Mutating an antibody Fv against a winged helix domain

The target is a winged helix DNA-binding domain-containing protein from Microbacteriaceae.

Target sequence: MTLAPQHPRHRLDDLLQNAVRFSIMAALDRATTLGFREVRDAVEITDSALSKQVSALEAAGYLSVGKSFAGKMPRTSLTMTTEGRSAWRSHLAALREIAGIPD

Starting Fv, numbered sequentially along each chain: VH: EVTLKESGPALVKPTQTLTLTCTFSGFPLSTTYLGIGWIRQPPGKALEWLANIRGNDKKDYNPSLKNRLTISKDTSKNQVVLTMTNMDPVDTATYYCARDVDDIFDVWGQGTMVTVSS VL: DIQMTQSPSSLSASVGDRVTITCLASEDNIYFLAWYQQKPGKAPKLLIYAADTLLSGVPSRFSGSGSGTDYTLTISSLQPEDFATYYCQQHLDGIWTFGGGTKVEIK

This is the structural model for those sequences.
Amino acid sequence: MTLAPQHPRHRLDDLLQNAVRFSIMAALDRATTLGFREVRDAVEITDSALSKQVSALEAAGYLSVGKSFAGKMPRTSLTMTTEGRSAWRSHLAALREIAGIPD
Amino acid sequence: EVTLKESGPALVKPTQTLTLTCTFSGFPLSTTYLGIGWIRQPPGKALEWLANIRGNDKKDYNPSLKNRLTISKDTSKNQVVLTMTNMDPVDTATYYCARDVDDIFDVWGQGTMVTVSS
Amino acid sequence: DIQMTQSPSSLSASVGDRVTITCLASEDNIYFLAWYQQKPGKAPKLLIYAADTLLSGVPSRFSGSGSGTDYTLTISSLQPEDFATYYCQQHLDGIWTFGGGTKVEIK
């Protein structure tokens, strides 16, 4: 039996409740493309922590890791996926509703 | 075309200071994801990282050698300079500079052999 | 303490052999792990970055794999030009560390 409309906390994304993963997604929301060094510096974490969190977000399909050349330079870049952006916006909307903050 | 070339003395006496210059072309050293690193290799031995400098002037040094190393850049000349104090015969090696792209060395110079002896 | 343990230190192989070289990293390193090839008297050359991504122009017989702390470089069918020394390398927290190298020699 499905209940009537649920409290907005049920729309929070478990992955995005982690402050570091939240911060990574926030940085990618603001930028067109970022490399690992750029994300690490923006979020102010260690390389080991970044590696673990990027791996978790990639496994969930929220970001993609591009491994290509930017004009013959090998670059590892991070891009929020369509699925990731949808999850990000849904998570923020749920947080705003819980906190009573208007859009 | 991206190129890097090391220059400096081939022979240094013990206790002297070694100064090596990396002259590069084909890219600007101006972004936070680009840098120049120095790596050495004693004859028949493994590669050993020494120091990096980024386009934003952030510097990183091998902790075991930190007290002996200084890295700097002159962007107007497309040069990066490494100094290493108190040279010893165990420092005899080929010294390479290489372009650092997001913490990976994608293009290397040909290297310069430095011999430390009396 | 950041350590890279590369094995074997040397191996002998014939043209056409499958060759596997391993590196053990001190921490999870999948996005910061690279492989280099060095021929005698030459500078190292980057082959693979981010553990498994081949540089443009690197032959498809080279492949990289790994997870967590265990990484491998594989040459599926060894060619005469592949006799060289191979190094893995990681970067963690402002420190670049190379493995001890693996010399691949003709049998």
């Amino acid at each position: 039996m499905t209940l009537a409309p649920q409290h907005p906390r049920h729309r929070l994304d478990d992955l995005l409740q982690n402050a570091v993963r939240f911060s990574i997604m926030a940085a990618l929301d603001r930028a067109t493309t970022l490399g690992f060094r750029e994300v690490r510096d923006a979020v102010e974490i260690t390389d080991s922590a970044l590696s673990k969190q990027v791996s978790a977000l990639e496994a969930a399909g929220y970001l993609s890791v591009g491994k290509s050349f930017a004009g013959k330079m090998p670059r590892t870049s991070l891009t929020m996926t369509t699925e990731g952006r949808s999850a990000w916006r849904s998570h923020l909307a749920a947080l705003r509703e819980i906190a009573g903050i208007p859009d | 075309e991206v190129t890097l070339k090391e220059s400096g003395p081939a022979l240094v006496k013990p206790t002297q200071t070694l100064t090596l210059t990396c002259t590069f072309s084909g890219f600007p050293l101006s972004t936070t994801y680009l840098g120049i690193g120095w790596i050495r290799q004693p004859p028949g031995k493994a590669l050993e990282w020494l120091a990096n400098i980024r386009g934003n002037d952030k510097k990183d040094y091998n902790p075991s050698l930190k007290n002996r190393l200084t890295i700097s850049k002159d962007t107007s000349k497309n040069q990066v300079v490494l100094t290493m104090t108190n040279m010893d015969p165990v420092d005899t090696a080929t010294y390479y500079c290489a372009r650092d792209v997001d913490d990976i060395f994608d293009v290397w110079g040909q290297g310069t052999m430095v011999t430390v002896s009396s | 303490d950041i350590q890279m343990t590369q094995s074997p230190s040397s191996l002998s192989a014939s043209v056409g052999d499958r060759v596997t070289i391993t590196c053990l990293a001190s921490e999870d390193n999948i996005y910061f792990l690279a492989w280099y090839q060095q021929k005698p008297g030459k500078a190292p050359k980057l082959l693979i970055y981010a553990a498994d991504t081949l540089l443009s122009g690197v032959p498809s017989r080279f492949s990289g794999s790994g997870s967590g702390t265990d990484y491998t470089l594989t040459i599926s069918s060894l060619q005469p030009e592949d006799f060289a020394t191979y190094y893995c390398q990681q970067h963690l927290d402002g420190i670049w560390t190379f493995g001890g190298g693996t010399k691949v020699e003709i049998k």

All structures and binding outcomes here are computational estimates, and none has been measured.

1. The first design carries heavy R99S + light Y31N. Heavy R99, in CDR-H3, rests on target M73. Light Y31, in CDR-L1, lies against target F36, S51, V54, S55 and V65 and hydrogen-bonds to E58. This variant is predicted to be less able to bind, so the starting design stays. Its placement on the target is uncertain, but both replacements are shorter and may give up packing.

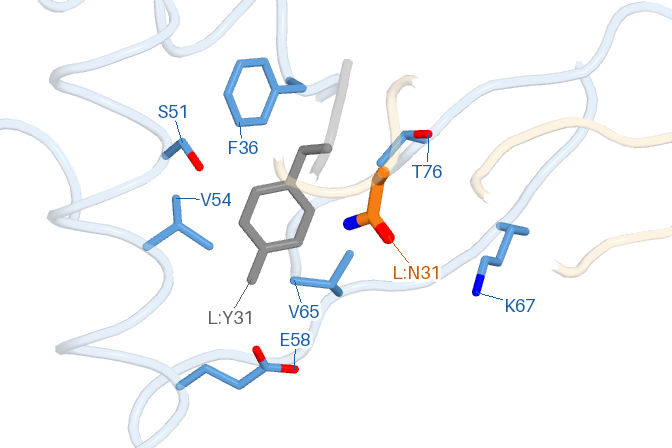
Light Y31N near target F36, S51 and E58, with the old side chain gray, the new one orange and target residues blue. Throughout, dashed lines are the polar contacts of just the one model drawn; only those that persist from model to model count as bonds in the text.

2. In heavy T32S + light L55Y, the original CDR-H1 threonine makes a backbone hydrogen bond to target R37, and the CDR-L2 leucine touches target F69 and P74. Predicted binding is higher, making this the best design so far. Heavy S32 only grazes the target, while light Y55 and light L46 meet target P74. Aromatic rings pack well on proline, which may explain the gain, though neither mutation is tested alone.

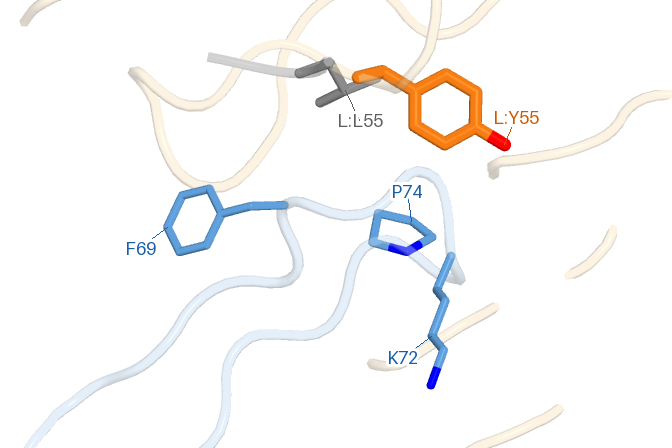
Light L55Y beside target F69, K72 and P74.

3. Light Y31N + F32V changes neighboring CDR-L1 rings that both touch target F36, with the tyrosine also reaching S51 and the phenylalanine D47. With these mutations, the modelled interaction is severely undermined, and both are dropped. No reliable bound arrangement emerges, perhaps because the smaller side chains leave target F36 poorly covered.

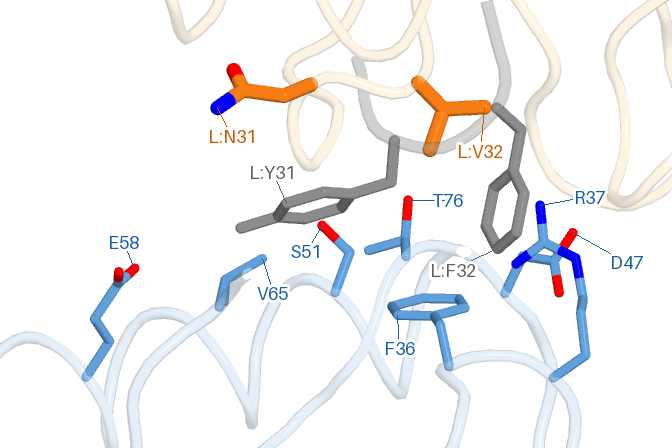
Light Y31N + F32V near target F36, D47 and S51.

4. Next is heavy L34Y + light Y31M + light T53H. Heavy L34 contacts target M73, light Y31 meets target F36 and S51, and light T53 touches target K67. Predicted affinity is greatly diminished versus the best design so far. The new contacts are uncertain. Flexible methionine may substitute poorly for a flat ring, but either companion mutation could also be responsible.

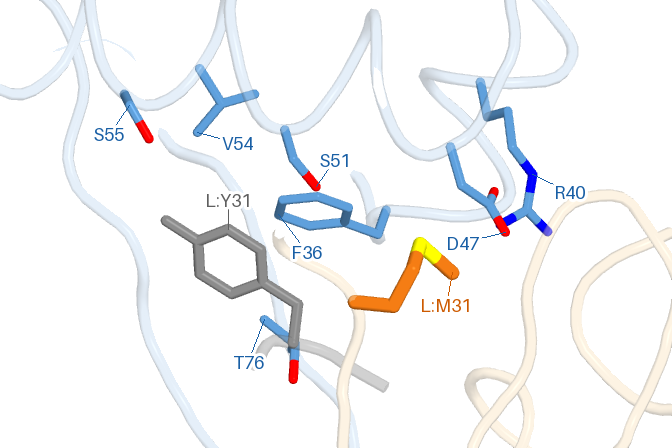
Light Y31M, laid onto the earlier design's pose, near target F36, S51 and V54.

5. Heavy D106I + light Y31F + light S56N alters a CDR-H3 contact with target P74, the ring on target F36 and S51, and a serine that skims target G71. The variant is expected to be far less able to bind and has no dependable placement. Phenylalanine keeps the ring but lacks the hydroxyl, so that group may matter, although the other mutations cloud the inference.

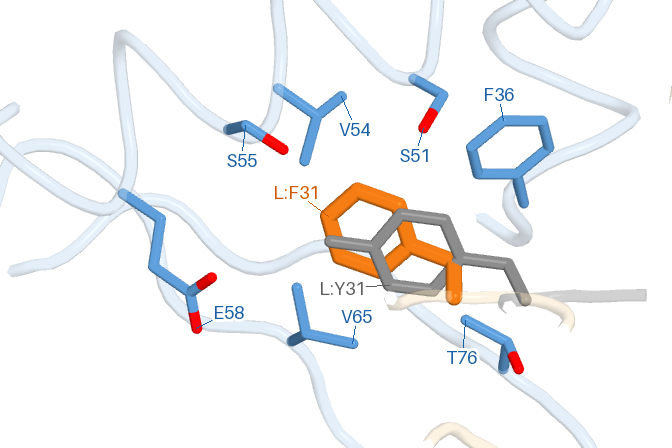
Light Y31F near target F36, S51 and E58.

6. Consider heavy R54Q + light I30A + light T53S. Heavy R54, in CDR-H2, forms a salt bridge with target D41 but sits close to the positive R37 and R40. Light I30 has no steady contact, and light T53 touches target K67. Computed binding is higher, and all three mutations are carried forward. Heavy Q54 hydrogen-bonds to target R37, while light A30 and S53 make little or no contact. Relief of charge repulsion plausibly outweighs the lost salt bridge.

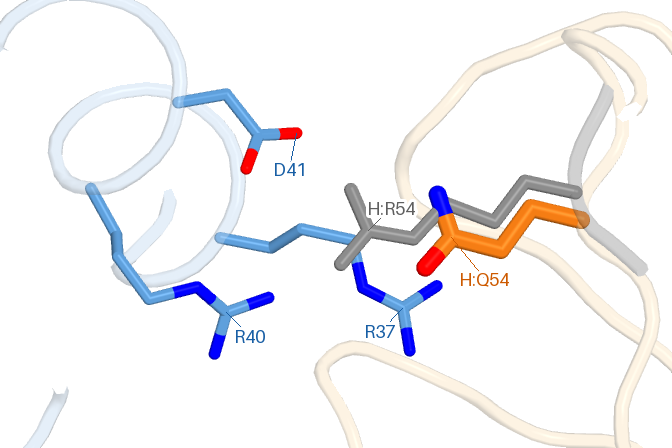
Heavy R54Q beside target R37, R40 and D41.

7. Heavy Q54R + heavy V101I + light F32N changes that glutamine on target R37, a CDR-H3 valine against target M73, P74 and R75, and the ring on target F36 and D47. The predicted interaction is strongly undermined, with no trustworthy model of the complex. Renewed repulsion or crowding by isoleucine could contribute.

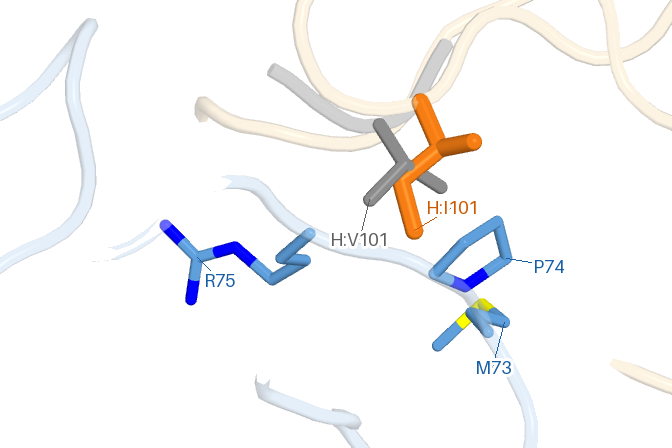
Heavy V101I beside target M73, P74 and R75.

8. In heavy V101Y + light Y31I, the same valine is replaced along with the tyrosine, which now lies on target F36, S51, V54 and V65. Computed affinity falls far below that of the best design so far. The contacts cannot be read reliably, but tyrosine may be too bulky for the valine's place, and branched isoleucine may not cover what the ring does.

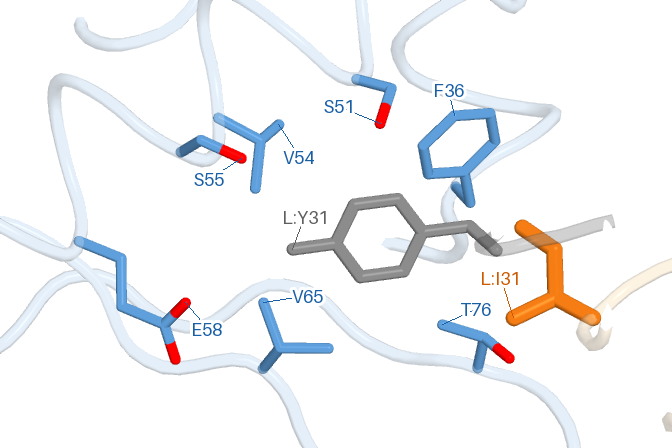
Light Y31I near target F36, S51, V54 and V65.

9. Heavy Q54R + light F32L again changes the partner of target R37 and the ring on target F36 and D47. The Fv is predicted to be much less able to bind, and its position is unresolved. The arginine shared with design 7 suggests charge repulsion, though a cost from leucine cannot be excluded.

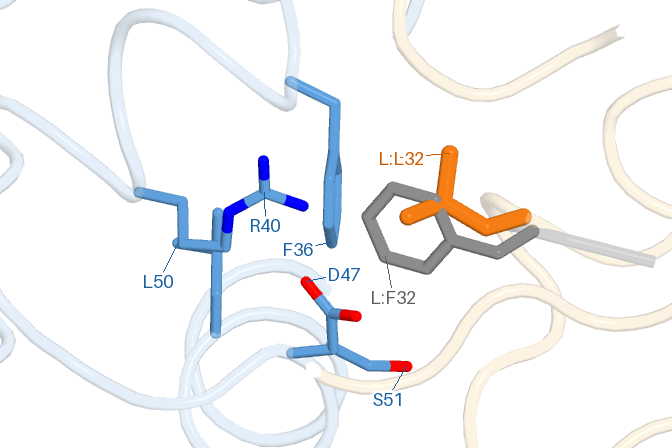
Light F32L near target F36, R40 and D47.

10. Heavy S32G + light F32N replaces a serine whose backbone bonds to target R37, together with the same phenylalanine. Predicted binding is about steady, and the mutations are not adopted. Glycine keeps the backbone bond, which needs no side chain. Light N32 only brushes target R40 and D47, but light N29 reaches D47 and light D52 pairs with target K67, possibly compensating. The ring at light 32 thus seems dispensable in this setting.

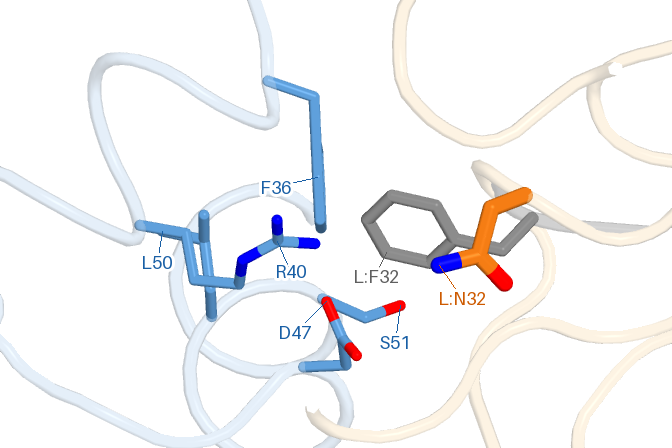
Light F32N near target F36, R40 and D47.

11. Light Y49E + Y55E exchanges a framework tyrosine and a CDR-L2 tyrosine, both resting on target P74. The modelled interaction is heavily undermined, leaving no credible bound structure. Two charged side chains probably make poor surroundings for a nonpolar proline.

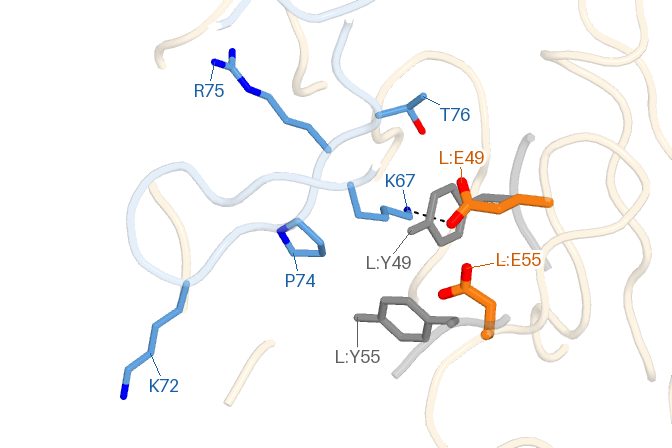
Light Y49E + Y55E near target K67, K72 and P74.

12. In light L33R + L92E, the first leucine has no steady target contact and the second, in CDR-L3, grazes target D47. Predicted affinity is roughly retained, and the best design so far stands. Light R33 stays clear of the target and light E92 remains marginal, which may be why the new charges matter little.

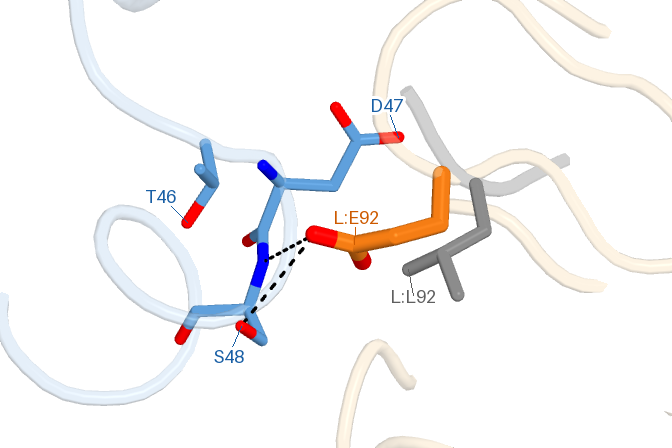
Light L92E beside target T46, D47 and S48.

13. Now take heavy S32D + heavy Y33E + light L92N. Both heavy residues make backbone hydrogen bonds to target R37, the tyrosine also lies on target E38 and R75, and light L92 skims target D47. This variant is expected to be less able to bind. Heavy E33 gains a salt bridge to target R75 but loses the backbone bond, heavy D32 approaches the like-charged target D41, and heavy Q54 leaves R37. These costs seem to exceed the value of the bridge.

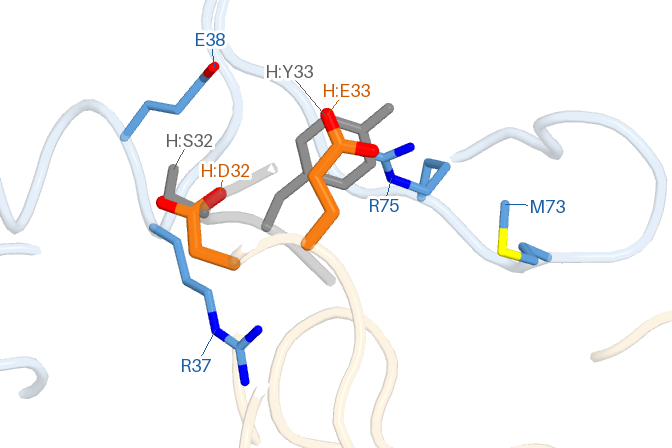
Heavy S32D + Y33E near target R37, E38 and R75.

14. Heavy Q54Y + light Y55R + light H91R changes the glutamine on target R37, the ring on target P74, and a CDR-L3 histidine hydrogen-bonded to target D47. Computed binding is lower. Heavy Y54 keeps the glutamine's contacts, but light R55 hardly reaches the proline. Light R91 forms a salt bridge with target D47 while nearing R37 and R40, so repulsion may offset the attraction.

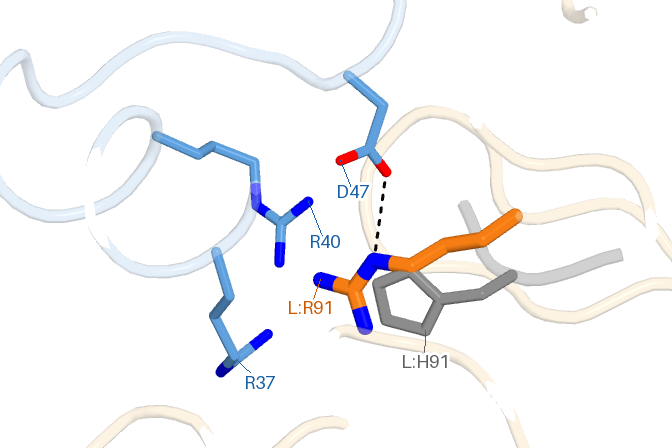
Light H91R beside target R37, R40 and D47.

15. Light L54Y + H91A replaces a CDR-L2 leucine that brushes target K67 and the same histidine on target D47. The predicted interaction is undermined. Light Y54 only skims target F69, and light A91 has no steady contact, making the lost hydrogen bond a likely cause.

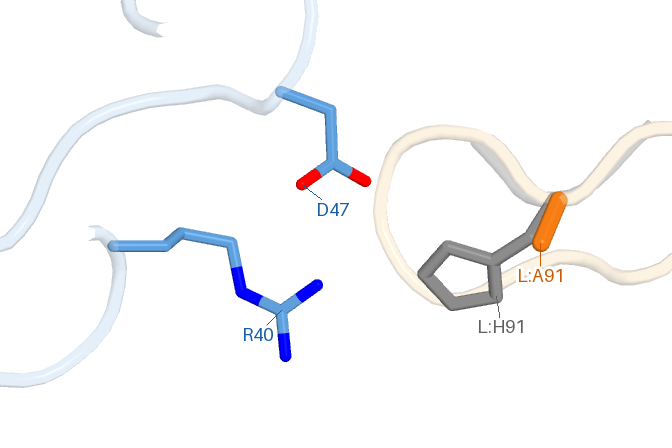
Light H91A near target R40 and D47.

16. In light Y49D + S56V, the tyrosine starts on target P74 and the serine just reaches target K72. Predicted affinity improves over the best design so far, and both mutations are kept. Light D49 forms a salt bridge with target K67 and a hydrogen bond to T76, light V56 covers target F69 and P74, and heavy D102 gains contacts with target G35 and R37. Unlike design 11, this one keeps light Y55, so it may gain polar pairing while the proline stays covered.

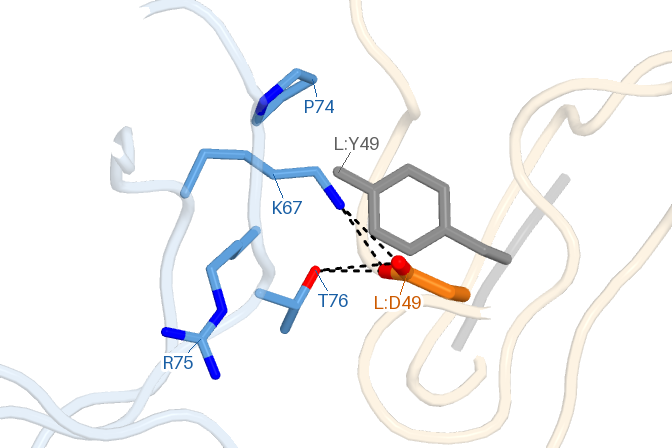
Light Y49D near target K67, P74 and T76.

17. In heavy S30D + heavy R99I + light L33R, only heavy R99 starts with a steady contact, on target M73. The variant is predicted to be better able to bind, and its mutations are kept. Heavy I99 lies on target M73, where heavy V2 replaces heavy Y33 and L34, while heavy D30 and light R33 make no steady contact. Nonpolar isoleucine may suit methionine better than arginine does, but its contribution is not isolated.

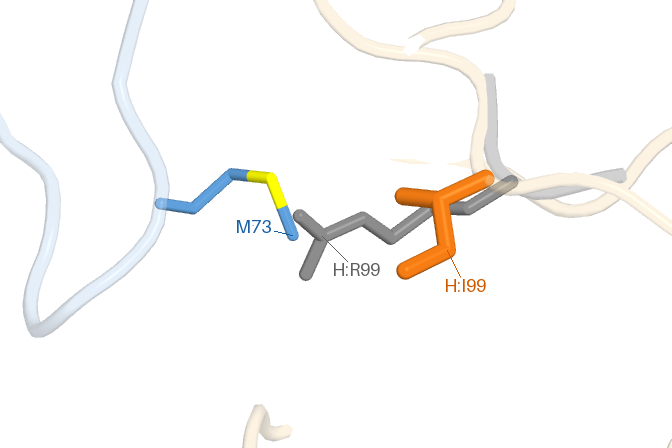
Heavy R99I beside target M73.

Design 17 is the best overall. It is predicted to bind far better than the start, with moderate confidence in the modelled interface. It carries heavy S30D + T32S + R54Q + R99I and light I30A + L33R + Y49D + T53S + L55Y + S56V.

Final sequence: VH: EVTLKESGPALVKPTQTLTLTCTFSGFPLDTSYLGIGWIRQPPGKALEWLANIQGNDKKDYNPSLKNRLTISKDTSKNQVVLTMTNMDPVDTATYYCAIDVDDIFDVWGQGTMVTVSS VL: DIQMTQSPSSLSASVGDRVTITCLASEDNAYFRAWYQQKPGKAPKLLIDAADSLYVGVPSRFSGSGSGTDYTLTISSLQPEDFATYYCQQHLDGIWTFGGGTKVEIK

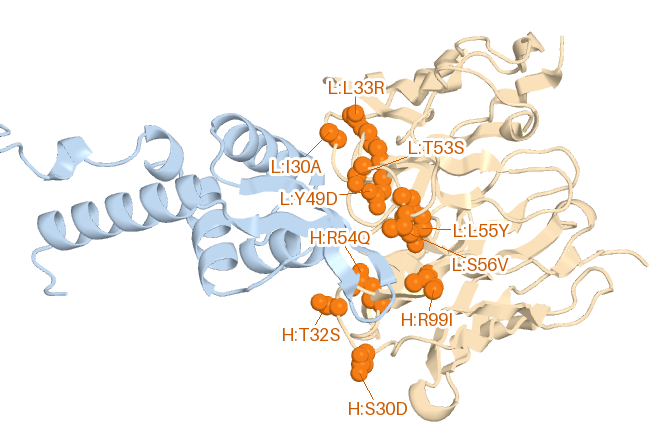
The whole final complex, with the target pale blue, the binder pale orange and side chains that differ from the start as orange spheres.

What does this target want? Mutations always come in groups here, so preferences at single positions are inferences. Around target R37, R40 and R75, the predictions favor the untested but persistent salt bridges of heavy D100, D102 and D103, with neutral glutamine at heavy 54 and tyrosine at heavy 33. Over target F36 and the helix bearing S51 and V54 they favor tyrosine at light 31, since every design replacing it fares worse, while light 32 can lose its ring in at least one setting. At target D47 they favor the hydrogen-bonding histidine at light 91.

Along the target's strands, the predictions favor a nonpolar side chain at heavy 99 for M73, tyrosine and valine at light 55 and 56 for P74, and a short acid at light 49 for K67 and T76. They disfavor arginine at heavy 54 or light 91, close to the target's own arginines, and paired acids at heavy 32 and 33 or light 49 and 55. More tentatively, they also disfavor enlarging the valine at heavy 101.